User: What chemical problem does this site pose? The target is a Roadblock/LC7 domain-containing protein from Methanomicrobiaceae, paired with a 69-residue minibinder.

Target: MLPEGRGVANLKGPYKELIEFTGEIIAGVSARGPNGEGYLLIEKGTPAVAQYNENGTDLRGNDAIIFFREQPHLEYTVSSYTESELRTVITHSIRNKWLVDYASLPDEDETALSEDEKLDRILRQPGVIAVSSFYEGFPVNSRGNGDFEHVAAIAEDLLRAGAKISDDLEIGLLEQIILETPEGKCILAPFGDLFLVVLTSTGANLGLIRLAIKGVQ

Starting binder: MRKSYKERRKDAEKLLRKFLAAHGIDVKGKTVKVVEIPKDGNFQGPKNFDPKGIRVYLFANDAAKVLGQ

The predicted pose of the binder on its target:
């Protein structure tokens, strides 16, 4: 059973801001996202313990930290811990294999492309006109030539229609949609907690573009 | 009594026609097809472009949810 500690803050945002916020304290942190929840122990900005359960998949230690680094928005509830509470968490984490091996973690700059770099890689593919990421129906980052507010409206409706069709046809949980028309093509794919929309010309090679999308997920 | 797969497929194509028309995409005189791509299926795209066709490819993943709960 993990200590409650003393509540300090509730943060919504990227992992980097959490690390900066906890630079002067021993922190126990509850994390909550749309598809899961988790826990971190951070000693003065250095992660010591991490866990995240996403749809029944249990990420632990270094794997959980890599996951947190990739999330643009999570809800973090930060509590301050005493040294006694710290020892309690460490003991619990040994049994559950939640310990972070910080020395073996990849450097953050070496393991992650920025969102800008990910979108640029997709935009470079032949036939790609525009790429955008969306959070709850709002464009977050966009590249190329497009009316991204209009694109967002189409993407939400297509995603909703595709999800209903996949359920009605019993073909599983929808992962990706491609709309192919005589005027052009539109690809919708998950992108962390966001959605990625890719607009292409009629001649675009969907197989290559889909591989590029998978390469940055 | 459940609708047959063929009936559900026709309902899906009807839904897509409504969606496309609502967004200003001309569906008159064009075929609208739903193409299911299984989790382990290869997708290389169509070999031939159909200038009168509209296709929606649905990629399903039994192991994970695409949409949040």
């Amino acid at each position: 059973m993990l200590p409650e500690g003393r509540g300090v803050a509730n943060l919504k945002g990227p992992y980097k801001e959490l690390i900066e916020f906890t630079g002067e304290i021993i922190a126990g942190v509850s994390a909550r996202g749309p598809n899961g929840e988790g826990y971190l122990l951070i000693e003065k900005g250095t992660p010591a313990v991490a866990q995240y359960n996403e749809n029944g998949t249990d990420l632990r230690g270094n794997d959980a930290i890599i996951f947190f680094r990739e999330q643009p928005h999570l809800e973090y509830t930060v509590s301050s811990y005493t040294e006694s509470e710290l020892r309690t968490v460490i003991t619990h984490s040994i049994r559950n294999k939640w310990l972070v091996d910080y020395a073996s973690l990849p450097d953050e700059d070496e393991t992650a492309l920025s969102e800008d770099e990910k979108l640029d890689r997709i935009l470079r593919q032949p036939g790609v006109i525009a790429v955008s990421s969306f959070y709850e129906g709002f464009p977050v980052n966009s590249r190329g030539n497009g009316d991204f507010e209009h694109v967002a409206a189409i993407a939400e409706d297509l995603l909703r229609a595709g999800a209903k069709i996949s359920d009605d046809l019993e073909i599983g949980l929808l992962e990706q949609i491609i709309l192919e028309t005589p005027e052009g093509k539109c690809i919708l794919a998950p992108f962390g907690d966001l959605f990625l929309v890719v607009l292409t010309s009629t001649g675009a090679n969907l197989g290559l573009i889909r591989l590029a999308i998978k390469g940055v997920q | 009594m459940r609708k047959s797969y063929k009936e559900r497929r026709k309902d899906a194509e009807k839904l897509l026609r409504k969606f496309l028309a609502a967004h200003g995409i001309d569906v008159k005189g064009k075929t609208v097809k739903v193409v299911e791509i299984p989790k382990d299926g290869n997708f290389q795209g169509p070999k031939n472009f159909d200038p009168k066709g509209i296709r929606v490819y649905l990629f399903a993943n039994d192991a994970a949810k695409v949409l949040g709960q």

Reply: A binder must satisfy the backbone of an exposed strand while covering hydrophobic side chains bordered by charges. All structures and outcomes here are computed, not measured. Each step is compared with the baseline, the best design so far. Residues numbered 150 and above are the target's.

User: Do Y5W and A64K disrupt the binder's association with the target?

Reply: Yes, predicted association weakens. On the binder's helix, Tyr5 rests against target Leu169, whereas Trp5 meets Ile171 in a shifted pose. Loop residue 64 loses its faint touch on Leu173, and binder Ala12 leaves Ile165.

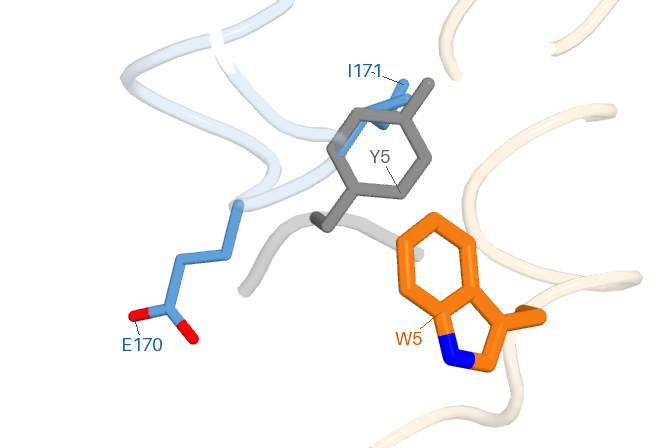
Y5W near target Glu170 and Ile171, with the old binder overlaid on the new pose, the old side chain gray, the new orange and target residues blue. Each close-up shows one of several predicted models, with close polar atoms joined by dashes; the text follows the consensus of the predictions, so the two can differ.

User: Do F19L and I54K reduce affinity?

Reply: Yes, predicted affinity falls sharply. Helix residue Phe19 lay against target Asp157 and Leu158, and strand residue Ile54 against Thr181. The variant cannot be placed reliably, so its contacts are unknown.

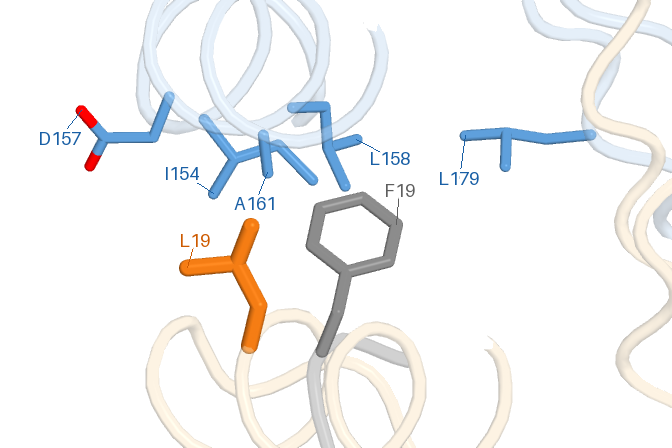
F19L with target Ile154, Asp157, Leu158, Ala161 and Leu179.

User: How would you categorise I54K with V66I?

Reply: Strongly affinity-reducing, as modelled. Loop residue Val66 had no stable partner, and again no reliable pose emerges. The recurrence suggests that a charged lysine suits the spot beside target Thr181 poorly.

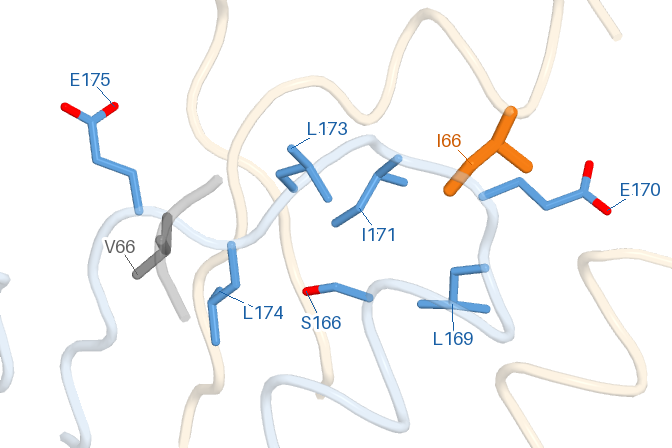
V66I overlaid on the earlier pose, near target Leu169, Glu170 and Ile171.

User: Is binding stronger or weaker with I54M and A64S?

Reply: Weaker, by prediction. The pose moves, Met54 loses target Thr181, and Ser64 no longer grazes Leu173. Branched isoleucine may seat the strand better than flexible methionine, though neither change is isolated.

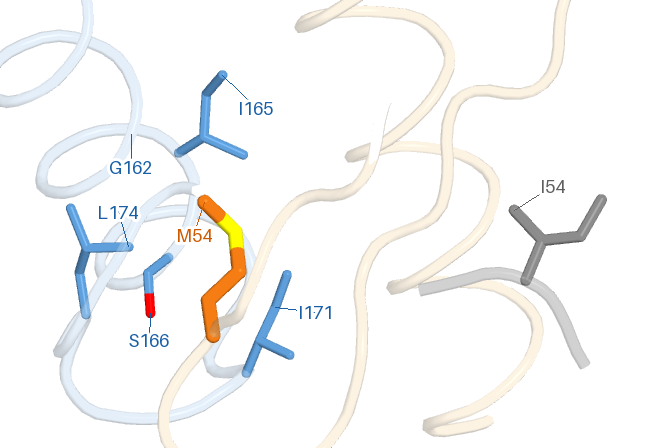
I54M, with the old binder overlaid on the new pose and target Ile165, Ile171 and Leu174 drawn.

User: Is it true that F19L and F49L would leave binding unaffected?

Reply: No, predicted binding rises greatly, and both enter the baseline. Leu19 keeps target Asp157 but releases Leu158, while loop residue 49 keeps Thr202 and trades Pro182 for Lys185. Smaller hydrophobic side chains may fit more easily, though the credit cannot be divided. This also points further to I54K as the earlier liability.

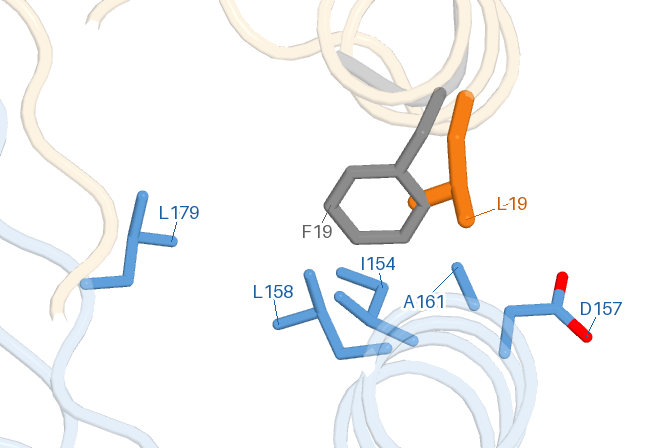
F19L among target Ile154, Asp157, Leu158, Ala161 and Leu179.

User: Do R9Y and D62F disrupt association?

Reply: Yes, modelled association suffers. Helix residue Tyr9 settles against target Leu169, which arginine only brushed. In the loop, Phe62 still touches Ile171 but loses Asp62's backbone hydrogen bond to it and the contact with Gly172, which may outweigh the added packing.

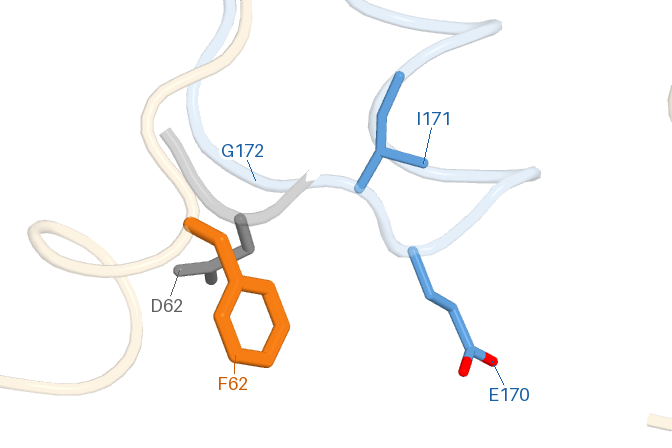
D62F beside target Glu170, Ile171 and Gly172.

User: Do Y5F and H23D lower affinity?

Reply: Yes, computed affinity drops steeply, leaving no dependable pose. Tyr5 covered target Leu169, while helix residue His23 touched Ala153 and Ile154 and hydrogen-bonded to Asp157. An aspartate there would plausibly repel Asp157.

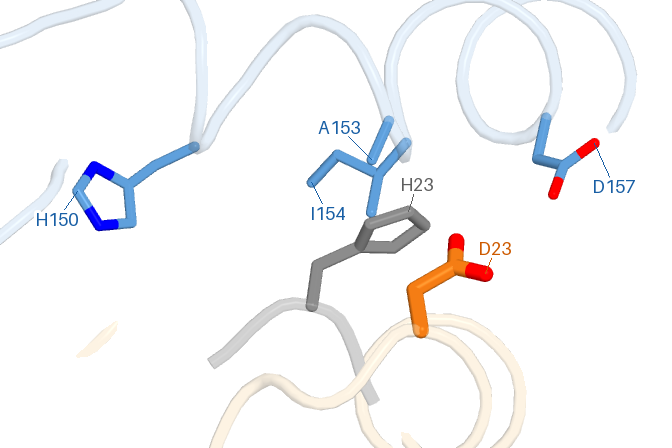
H23D with target His150, Ala153, Ile154 and Asp157.

User: Are L20V and V66Y affinity-enhancing, reducing or neutral?

Reply: Neutral in the prediction, so the baseline stays. Helix residue 20 still reaches target Leu179 as valine. Tyr66 retains the baseline's Ile171 contact and adds packing against Glu170 and a hydrogen bond to its backbone, with no net benefit for the pair.

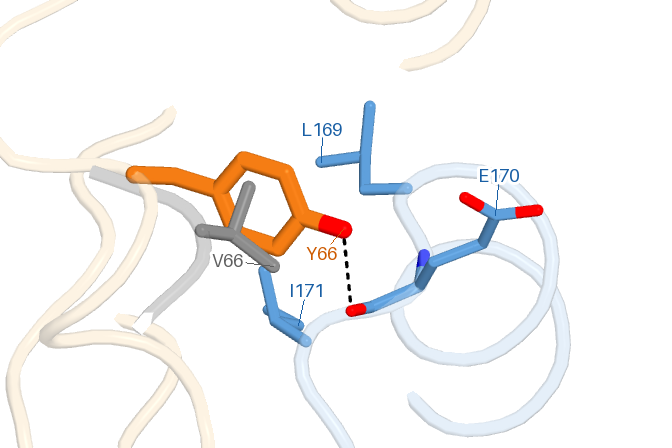
V66Y beside target Leu169, Glu170 and Ile171.

User: Stronger or weaker with H23F and E36R?

Reply: Much weaker, as predicted binding goes. Phe23 keeps target Ile154 but loses Ala153 and cannot hydrogen-bond to Asp157. On the binder's first strand, Arg36 keeps Ile171 but loses Leu169. Histidine's combination of a ring and a polar group may be what matters.

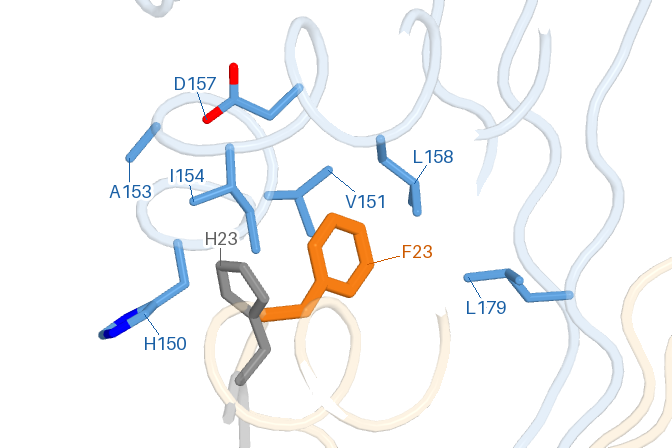
H23F near target Ala153, Ile154 and Asp157.

User: Would P51I and I54M leave binding unaffected?

Reply: No, expected binding drops substantially. Loop residue 51 grazes target Glu180 instead of Pro182, and Met54 keeps Thr181. These small differences explain little, but elsewhere binder Leu20 loses Leu179 and Lys30 loses Pro182.

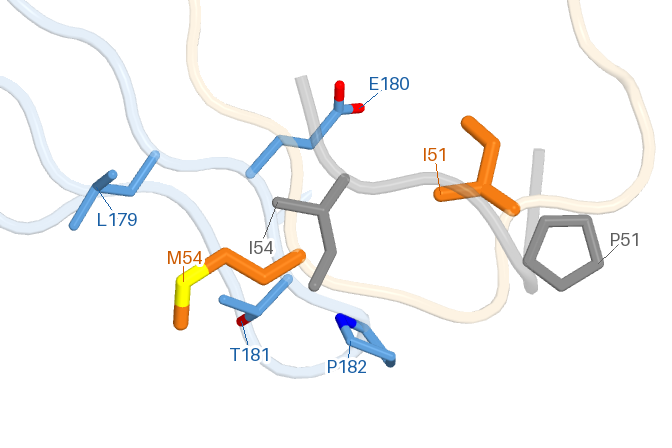
I54M and P51I with target Leu179, Glu180, Thr181 and Pro182.

User: Do Y5L and L15R disrupt association?

Reply: Yes, predicted association declines. Leu5 preserves the contact with target Leu169. Helix residue 15 gives up Ile165 and brings a positive charge near Lys164, probably exchanging hydrophobic packing for repulsion.

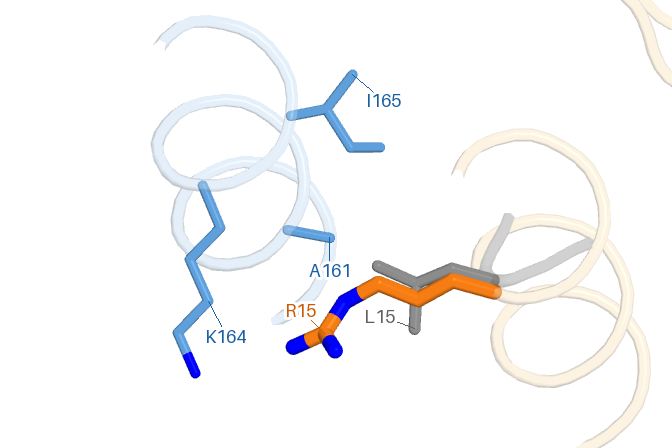
L15R beside target Ala161, Lys164 and Ile165.

User: Do Y5F and N48E reduce affinity?

Reply: Yes, modelled affinity falls a long way. Phe5 still meets target Leu169, and loop residue 48 has no lasting contact before or after, so the direct contacts offer no explanation. Elsewhere, binder Lys30 loses Pro182 and Phe43 loses Arg210, hinting at rearranged loops.

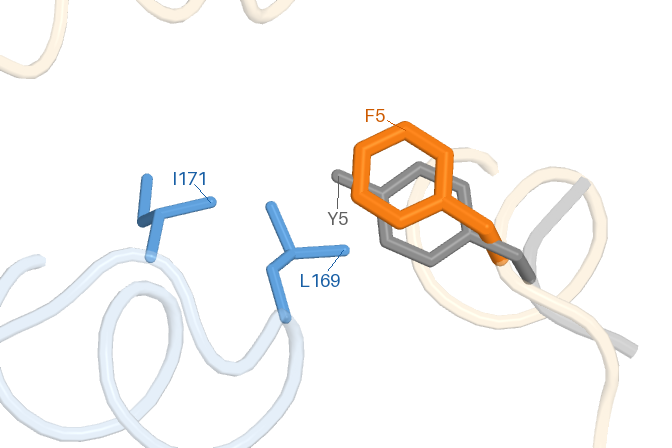
Y5F with target Leu169 and Ile171.

User: Which category fits Y5W with P46Y?

Reply: Affinity-neutral by computation, and neither is kept. Trp5 stays on target Leu169, while loop residue 46 leaves Glu180. Tryptophan thus seems tolerable at position 5 in this setting.

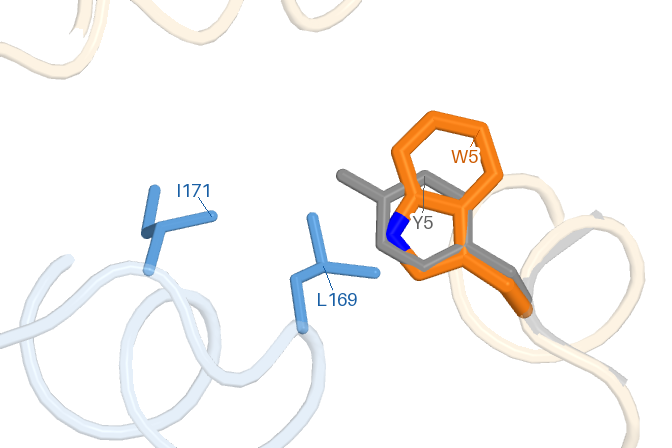
Y5W with target Leu169 and Ile171.

User: Do P51Y and V66E make binding stronger or weaker?

Reply: Weaker, the prediction says. Tyr51 only skims target Pro182, as proline did. Glu66 loses valine's contact with Ile171, a hydrophobic surface that probably suits a carboxylate poorly.

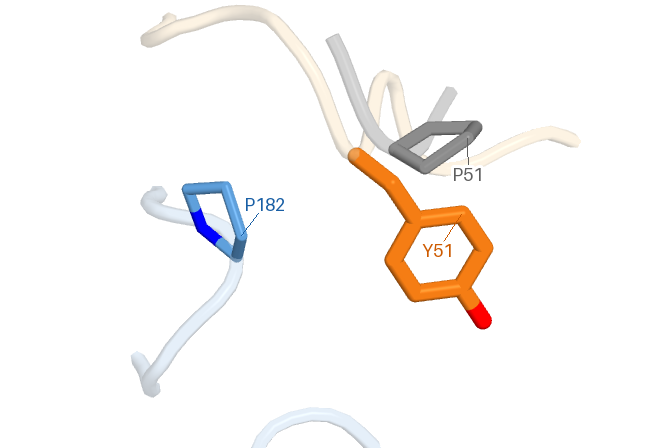
P51Y beside target Pro182.

User: Is it true that G41S and N61P would leave binding as it is?

Reply: No, predicted binding rises, and both loop changes join the baseline. Ser41 loses glycine's backbone hydrogen bond to target Arg210. Pro61 gives up asparagine's hydrogen bonds to Leu173 and lies against Gly172 and Glu175. Proline may compensate by stiffening the loop, but its effect is not isolated.

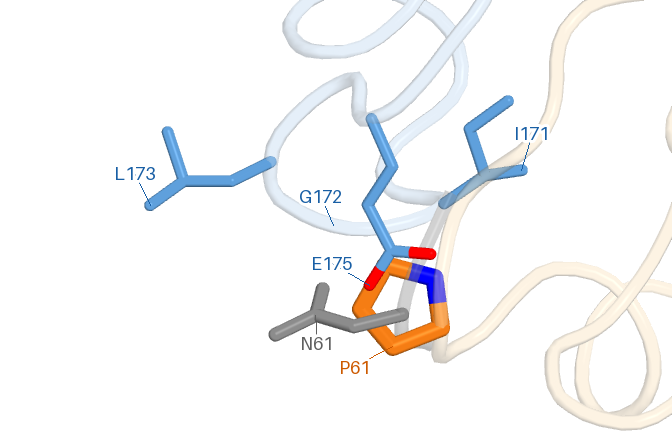
N61P with target Ile171, Gly172, Leu173 and Glu175.

User: Do L20K and F43M disrupt association?

Reply: Yes, severely in the model. Lys20 still touches target Leu179, but likely pays for bringing charge to a nonpolar patch. Loop residue Met43 keeps Ile178 and loses Leu206, which phenylalanine also covered.

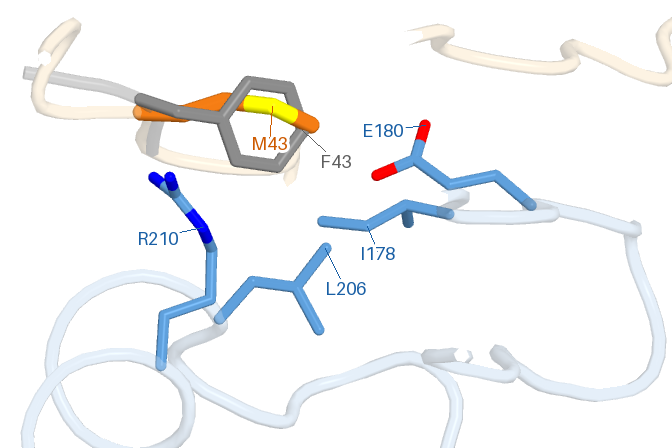
F43M, with the old binder overlaid on the new pose, near target Ile178, Glu180, Leu206 and Arg210.

User: Do Y57F and A60W reduce affinity?

Reply: Yes, predicted affinity is far lower. Both sit on the strand that pairs with the target. Phe57 keeps its backbone bond to target Ile178 but lacks the hydroxyl for bonding to Glu180. Trp60 extends beyond Ile171 to Ser166, Gly172 and Leu173, yet the pose shifts, suggesting that its bulk displaces the binder.

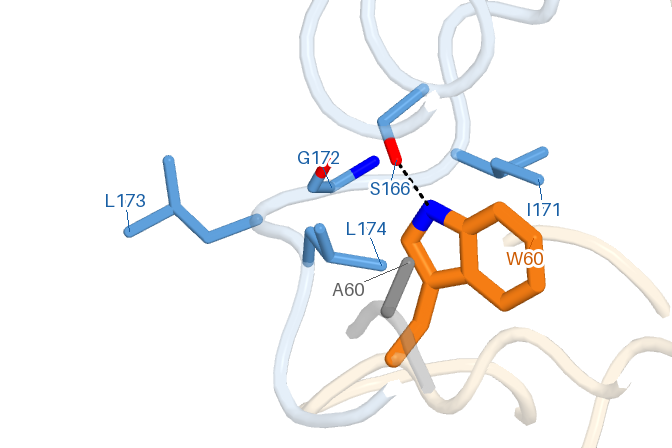
A60W among target Ser166, Ile171, Gly172, Leu173 and Leu174.

User: How would you categorise V56W with L58Y?

Reply: Strongly affinity-reducing, by prediction. On the same strand, Trp56 presses against target Leu158 and Ile177, where valine only brushed the target's strand. Tyr58 keeps Ile165 and Leu174 but exchanges Ile171 and Ile177 for Gly162. The larger rings may overcrowd this hydrophobic groove.

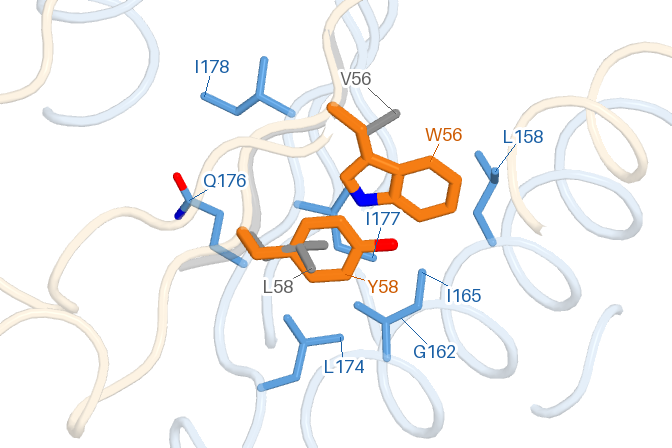
L58Y and V56W, with the old binder overlaid on the new pose, near target Leu158, Ile165, Leu174 and Ile177.

User: Which design comes out best, and what does this target want?

Reply: The best carries F19L, G41S, F49L and N61P, and is predicted to bind far better than the start.

Final binder: MRKSYKERRKDAEKLLRKLLAAHGIDVKGKTVKVVEIPKDSNFQGPKNLDPKGIRVYLFAPDAAKVLGQ

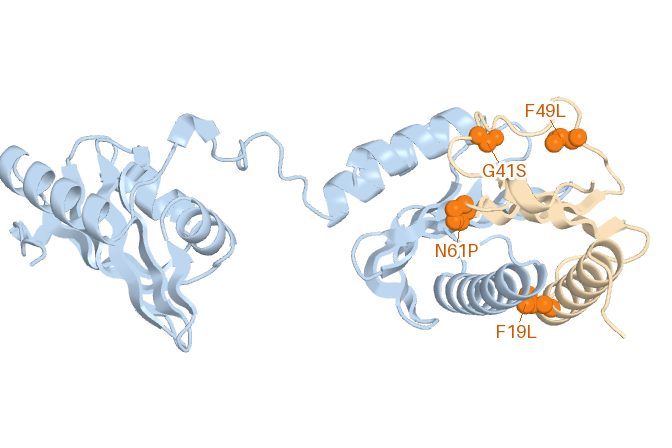
The final complex, with the target pale blue, the binder pale orange and side chains that differ from the start as orange spheres.

The predictions favor a binder strand whose Arg55, Tyr57 and Phe59 pair with the target's backbone between Glu175 and Glu180. Since changes came in pairs, side-chain preferences are inferences: branched Ile54 against target Thr181, a Tyr57 hydroxyl for Glu180, Leu58 in the hydrophobic groove, and small residues at 56 and 60.

On the binder's helix, they favor aliphatic residues at 15, 19 and 20, facing target Ile165, Leu158 and Leu179, with His23 bonding to Asp157. In its loops, they favor Phe43 across target Ile178 and Leu206, Leu49 on Thr202, and Pro61, Asp62 and an uncharged residue 66 around Ile171 and Gly172. They disfavor charge at binder positions 15, 20 and 54, an acid facing target Asp157, and bulky rings at binder positions 56, 58 and 60, even when those rings make new contacts.